Target, a bacterial MoaD/ThiS family protein: MSAGTLAAGTPAAGLVRVTLPAALTEFTGGRSTVDVPGAPAPVGDILAALGAAHPGVRDRLITERGHLRPHVNIFVDGENIRFLSGLDTPVTDGAELVVLPAVSGG

Starting design, an 89-residue minibinder: PEFSARELRDFRDFMREFQRLFVRFALANGLRASPGDFFRAVRADPDSPAARLQRDFFRDHPRLKEFFDAAVARDPDEAFAPLQELAEQ

Modelled complex:
């Protein structure tokens, strides 16, 4: 059972809806939207949970040094985290994350 | 830098709101919409919130308009990269 799927008997609390660009759906079985547990938590922890549930996704978003890749933009409830606290940005229960990388990887 | 601190603060504020509108557009279109699709939609509907936001902002910022328009013309799908880089200064 993937971490992005609500299990039977598991409360919906703590879930974050993560929306992924088409280039990443090969890592989620073709799904563009997945639910990830662990909120409230920093964005970085949500991305770690996402990567645990969907191997390969985290490496496309985060460098080996733990920094957000320059061409990747992550929005928490519509706000680009680069205008907030980056990977330390708090994500509340029920929040929506949208990942939108630049096409060229800029 | 070529732009004043005030111009960069204003551009940062504009880009925050403009990107919020792009995210709404992308979500409404099932995330099959690219940045290029967004820019085309904005051009096609001058009464859209994004078109009004652009028009209002660039009325007073012709040099930033030149930068913005050049980034879009060069590569609409990649335009957010140089725009975001400027906004982060």
């Amino acid at each position: 059972m993937s971490a992005g799927t609500l299990a039977a008997g598991t409360p919906a609390a703590g879930l974050v809806r993560v929306t992924l660009p088409a280039a990443l759906t090969e890592f989620t079985g073709g799904r563009s939207t997945v639910d990830v547990p662990g909120a409230p938590a920093p964005v970085g922890d949500i991305l770690a949970a996402l990567g645990a549930a969907h191997p390969g996704v985290r490496d496309r978003l985060i460098t080996e040094r733990g920094h957000l890749r320059p061409h990747v933009n992550i929005f928490v409830d519509g706000e680009n985290i680069r205008f907030l606290s980056g990977l330390d940005t708090p994500v509340t229960d029920g929040a929506e994350l949208v990942v939108l990388p630049a096409v060229s990887g800029g | 830098p070529e732009f004043s601190a005030r111009e960069l603060r204003d551009f940062r504020d504009f880009m925050r709101e403009f990107q919020r509108l792009f995210v709404r557009f992308a979500l409404a279109n099932g995330l099959r919409a690219s940045p290029g699709d967004f820019f085309r939609a904005v051009r096609a509907d001058p009464d859209s919130p994004a078109a009004r936001l652009q028009r209002d902002f660039f009325r007073d910022h012709p040099r930033l308009k030149e930068f913005f328009d050049a980034a879009v013309a060069r590569d609409p799908d990649e335009a957010f990269a140089p725009l975001q880089e400027l906004a982060e200064q």

The site spans the target's strand residues T19, N73, F75, V98 and L100, with nearby loop residues including H71, E79, N80, R82, F83 and V103. At the start, the binder's first helix lies across F75, F83, V98 and L100 and forms salt bridges with E79, while its fifth helix reaches R82, F83, V103 and S104. Nothing here has been assayed: every structure and every effect on binding is a model's prediction.

Each mutant is made from the running best, initially the starting design, and compared with it. All changes are in the binder.

Problem: Is the mutant with R to L at position 12 predicted to bind more strongly or more weakly than the running best?

Solution: Much more weakly. The binder's R12, in the first helix, rests against the target's F83. With leucine, the complex cannot be placed reliably, so there are no new contacts to read. The shorter, branched side chain may be a poor fit beside that ring. The change is dropped.

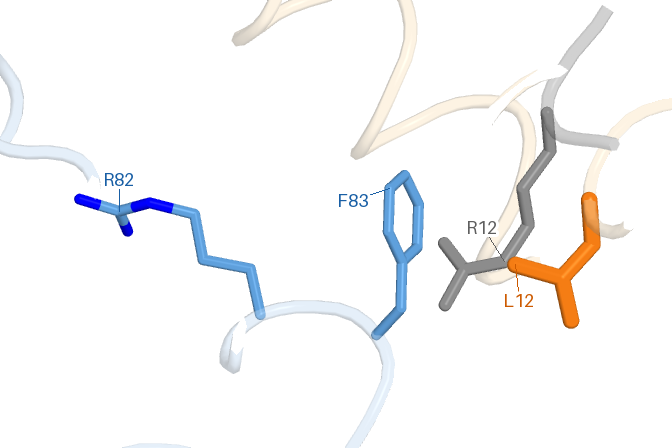
R to L at position 12 near the target's R82 and F83, with the old side chain gray, the new one orange and target residues blue. Here and below, any dashes link polar atoms that lie close in one sampled model; the text goes by what most predictions agree on, which may be fewer bonds.

Problem: What is the predicted effect on binding of R to Y at position 16 together with E to D at position 78?

Solution: Negative, and strongly so. In the first helix, R16 forms a salt bridge with the target's E79 and leans on its F83. In the fifth, E78 hydrogen-bonds to the target's S104. Tyrosine lacks the positive charge and aspartate has less reach, but the mutant gives no dependable binding arrangement, and either change could be responsible. Neither is kept.

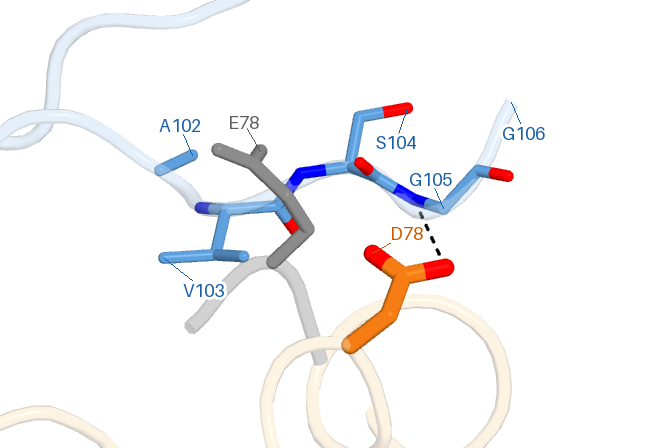
E to D at position 78, with the target's stretch from A102 to G106.

Problem: Up, down or flat: predicted binding after A to V at position 81?

Solution: Up. A81, in the fifth helix, has no lasting contact with the target, whereas valine meets the target's H71. Its two extra methyl groups probably fill space beside the ring, outweighing a lost contact between the binder's D77 and the target's V103. This mutant becomes the running best.

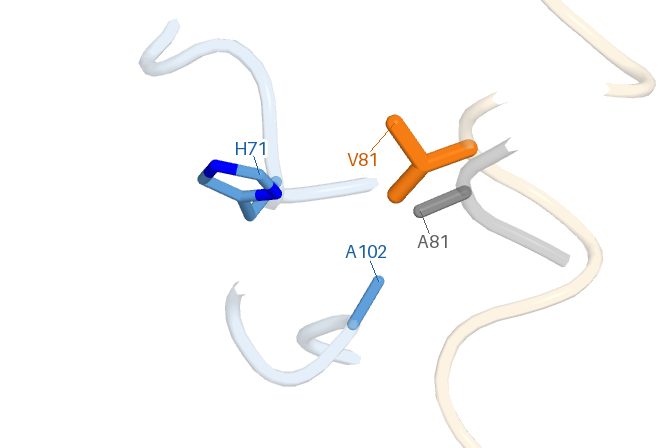
A to V at position 81, with the target's H71 and A102.

Problem: What happens to predicted affinity when S to G at position 34 is introduced?

Solution: It rises. The loop residue S34 has no regular partner, and glycine only grazes the target's S104. The gains are nearby: the binder's L31 makes a backbone-to-backbone hydrogen bond with the target's A22, and the binder's P35 settles against the target's V103 and S104. Meanwhile, the binder's L27 and V81 lose touch with the target's V98 and H71, respectively. Glycine's backbone freedom may let the loop lie more comfortably. The change joins V81 in the running best.

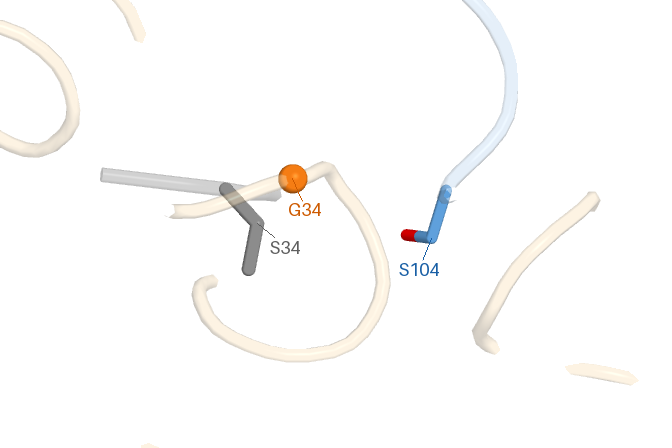
S to G at position 34, with the target's S104.

Problem: Good or bad for predicted binding: R to N at position 32?

Solution: Bad. R32, in the same loop, lies against the target's A22, while asparagine only brushes A22 and G105. The binder's G36 also loses a backbone hydrogen bond to the target's S104, although V81 regains the target's H71. Asparagine may be too short to hold this part of the loop in place. R32 stays.

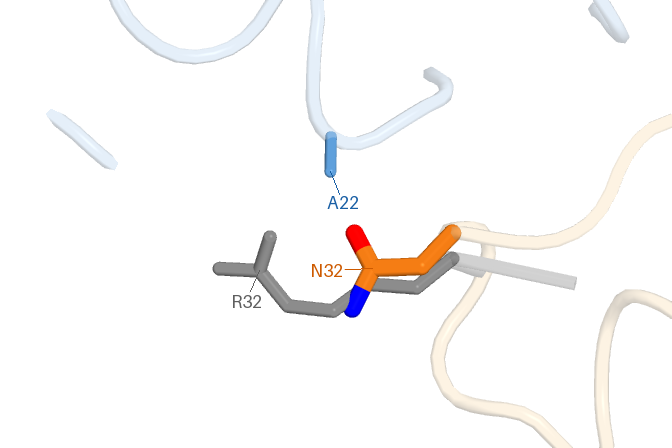
R to N at position 32, with the target's A22.

Problem: What is the predicted verdict on G to D at position 36?

Solution: Unfavourable, with weaker binding expected. G36, in the second helix, hydrogen-bonds through its backbone to the target's S104. Aspartate keeps only a glancing contact with that serine. A charged side chain plausibly hinders the close approach that glycine allows, and G36 is retained.

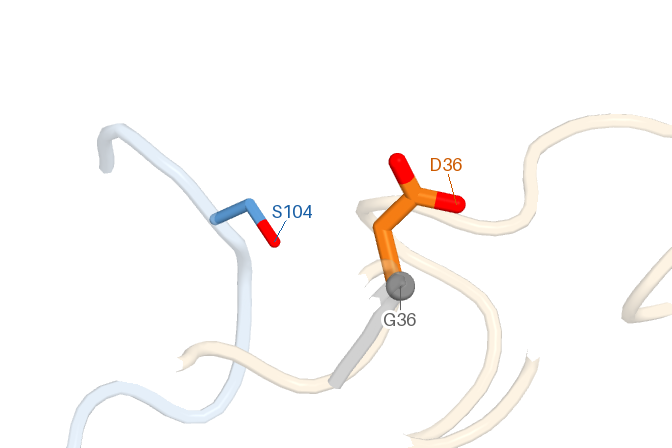
G to D at position 36, with the target's S104.

Problem: With R to Y at both positions 12 and 20, is the mutant predicted to be a stronger or weaker binder than the running best?

Solution: Far weaker. Along the first helix, R12 lies against the target's F83, and R20 now only skims the target's G78 and E79. With the two tyrosines, the binder's placement is too uncertain to show contacts. Two flexible, positive side chains have become bulky neutral rings, and the cost cannot be divided between them. Both changes are discarded.

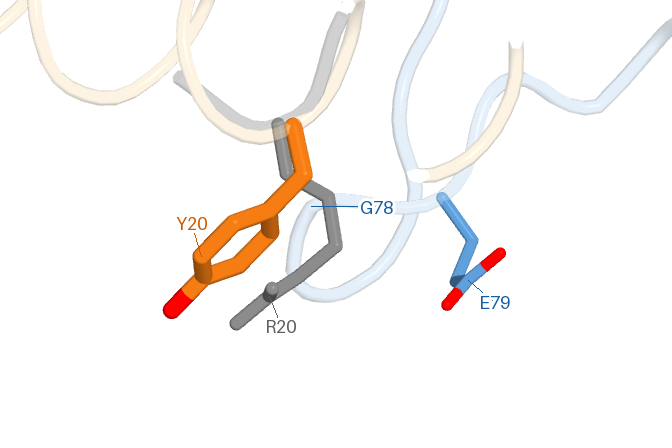
R to Y at position 20, with the target's G78 and E79.

Problem: What is the predicted effect on binding of R to I at position 20?

Solution: Negative, by a wide margin. Both side chains make only slight contact with the target's G78 and E79, so the local contacts do not explain the drop. Farther off, the binder's L31 loses its hydrogen bond to the target's A22, and P35 leaves the target's V103 and S104. A positive charge near the acidic E79 may help orient the whole binder, which would also fit the tyrosine mutant. R20 stays.

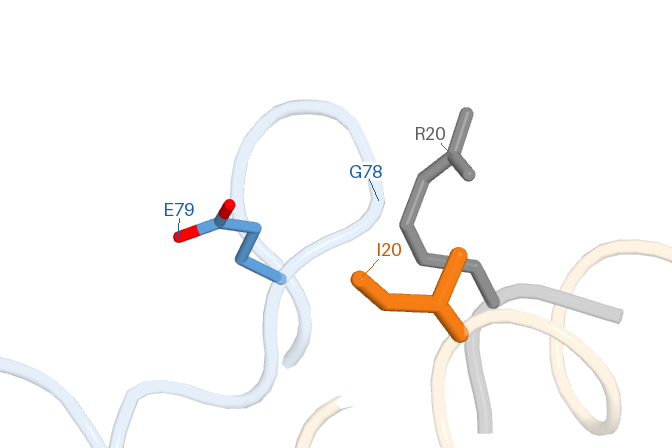
R to I at position 20, with the target's G78 and E79.

Problem: Up, down or flat: predicted binding after Q to M at position 19 with V to L at position 23?

Solution: Up. Both sit in the first helix. Q19 hydrogen-bonds to the target's N80, and methionine trades that bond for contact with the target's N73, F75 and F83. V23 touches the target's F75, V98 and L100, while leucine touches F75, G78 and V98.

Elsewhere, the binder's M15 gains the target's F83, and V81 gains the target's P70 and H71, while the binder's P35, G36 and D77 lose their links to the target's S104. Fuller nonpolar coverage of the two phenylalanines probably outweighs the lost hydrogen bonds, though neither change can be credited alone. Both enter the running best.

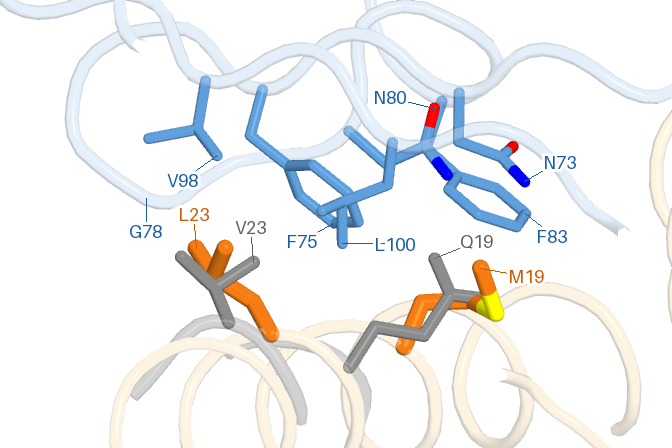
Q to M at position 19 and V to L at position 23, with the target's N73, F75, G78, N80, F83, V98 and L100.

Problem: What happens to predicted affinity when P to E at position 49 is introduced?

Solution: It holds about steady. Position 49 is in the third helix, where neither proline nor glutamate keeps any contact with the target. The new charge apparently has nothing on the target to act on. The running best is unchanged.

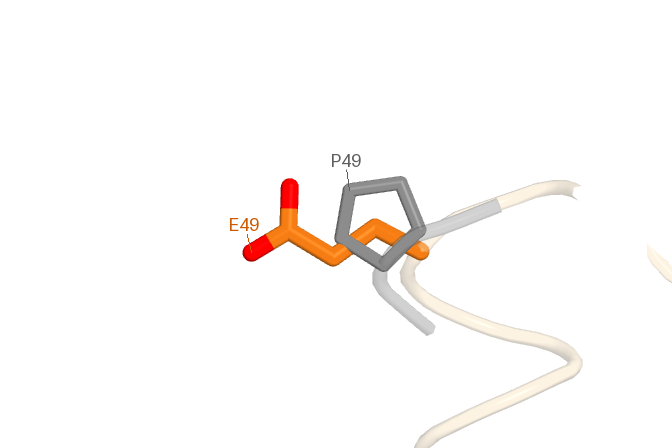
P to E at position 49, with no target residue near enough to be drawn.

Problem: Good or bad for predicted binding: F to A at position 22 with Q to N at position 84?

Solution: Neither. In the first helix, the binder's F22 touches the target's L100, a contact that alanine gives up. In the fifth, Q84 hydrogen-bonds to the target's N73, and asparagine keeps that bond while also meeting the target's R82. The binder's A87 picks up the target's F83. The loss and gains may cancel, or each may matter little. Neither change is carried forward.

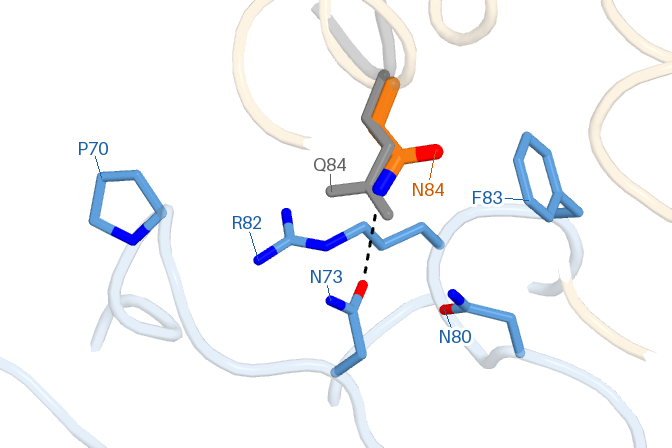
Q to N at position 84, with the target's P70, N73, N80, R82 and F83.

Problem: What is the predicted verdict on R to M at position 12?

Solution: Neutral, with binding expected to be about unchanged. Methionine lies against the target's F83 just as arginine does. Taken with the leucine and tyrosine mutants, this suggests that a long, flexible, unbranched side chain matters more here than charge. Those mutants came from earlier designs, however, and the tyrosine came with a second change. R12 remains.

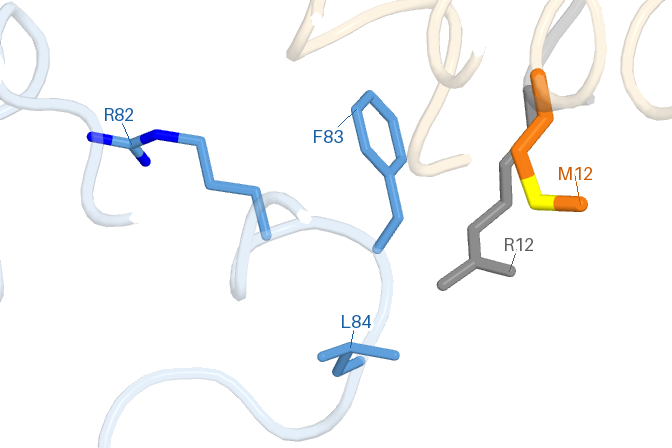
R to M at position 12, with the target's R82, F83 and L84.

Problem: Is the mutant with L to I at position 23 predicted to be a stronger or weaker binder than the running best?

Solution: Weaker. Isoleucine keeps leucine's contacts with the target's F75, G78 and V98 and even adds L100, so the contacts alone do not account for the result. Like the original valine, it branches next to the backbone, which may suit the helix or this surface less well. L23 stays.

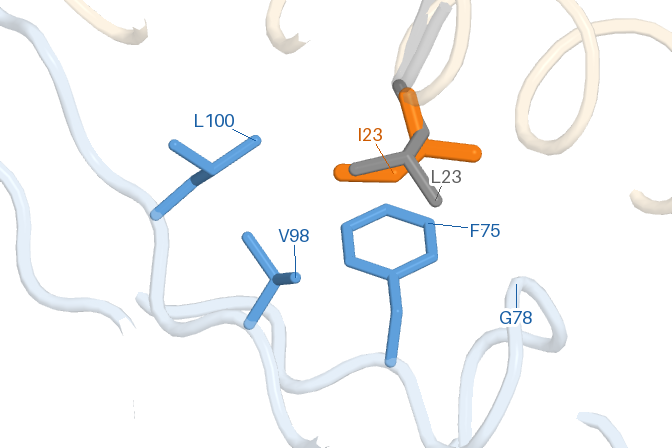
L to I at position 23, with the target's F75, G78, V98 and L100.

Problem: What is the predicted effect on binding of R to Q at position 32?

Solution: Neutral. In the running best, R32 only grazes the target's A22, and glutamine does the same. The charge therefore seems dispensable. Glutamine's extra length may be why it is tolerated where asparagine is not, although this loop contact has also loosened since that mutant. The change is not adopted.

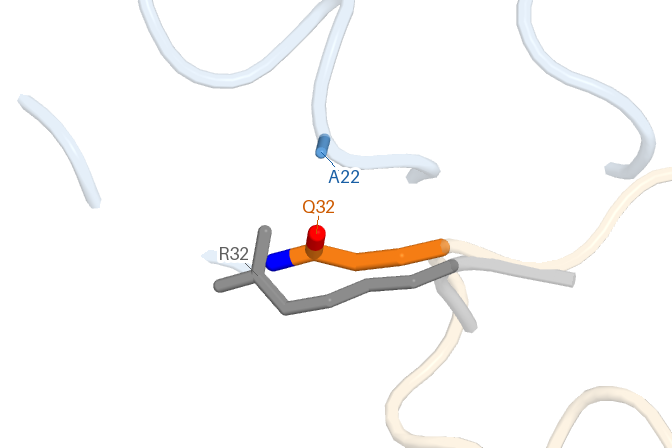
R to Q at position 32, with the target's A22.

Problem: Up, down or flat: predicted binding after D to N at position 77?

Solution: Flat. D77, in the fifth helix, just brushes the target's V103, and asparagine makes similarly faint contact with the target's A102, V103 and S104. None of these is charged, so removing the negative charge probably matters little. D77 is kept.

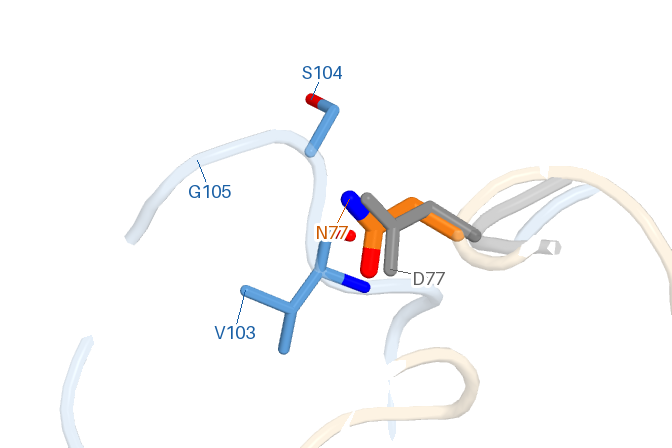
D to N at position 77, with the target's V103, S104 and G105.

Problem: What happens to predicted affinity when L to A at position 23 and G to S at position 34 are introduced together?

Solution: It falls. L23 spans the target's F75, G78 and V98, whereas alanine reaches only F75. In the loop, G34 now has no consistent contact, and the restored serine touches the target's V103. Thinner nonpolar coverage and a less flexible loop could both contribute, but this mutant cannot separate them. Both changes are dropped.

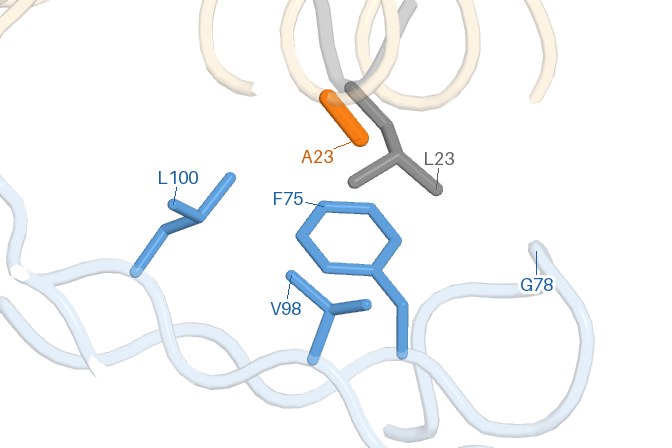
L to A at position 23, with the target's F75, G78, V98 and L100.

The best design overall carries A to V at position 81, S to G at position 34, Q to M at position 19 and V to L at position 23. It is predicted to bind far better than the start, with a confidently modelled interface.

Final design: PEFSARELRDFRDFMREFMRLFLRFALANGLRAGPGDFFRAVRADPDSPAARLQRDFFRDHPRLKEFFDAAVARDPDEAFVPLQELAEQ

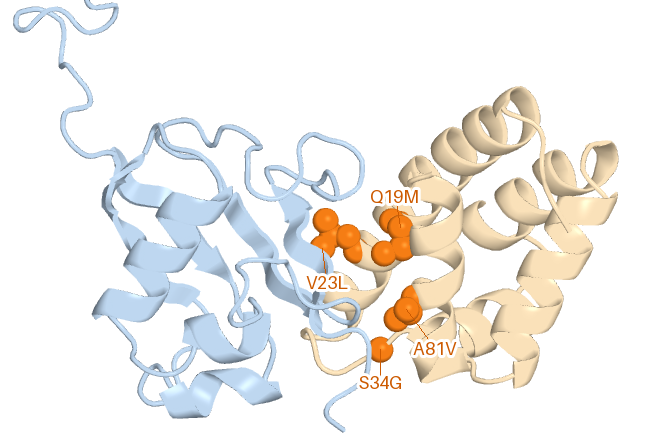
The whole final complex, with the target pale blue, the binder pale orange and side chains that differ from the start as orange spheres.

The predictions favour a binder whose first helix covers the target's F75, F83, V98 and L100 with nonpolar side chains. M19 and L23, introduced as a pair, sit at the centre, flanked by M15, F22, A26 and L27. Position 12 appears to need a long, flexible side chain against the target's F83, and either arginine or methionine serves. R16 and R20 both form salt bridges with the target's E79 in the final model, though only R20 is tested alone.

On the fifth helix, the predictions favour valine at position 81, against the target's P70 and H71. Around it, the binder's E78 and Q84 hydrogen-bond to the target's H71 and N73, respectively, and E88 pairs with the target's R82. Glycine is favoured at positions 34 and 36, and arginine or glutamine at 32.

The predictions argue most strongly against leucine at 12, isoleucine at 20, and the paired changes that put tyrosine in place of the first helix's arginines. They also disfavour isoleucine at 23, asparagine at 32, aspartate at 36, and alanine at 23 combined with serine at 34.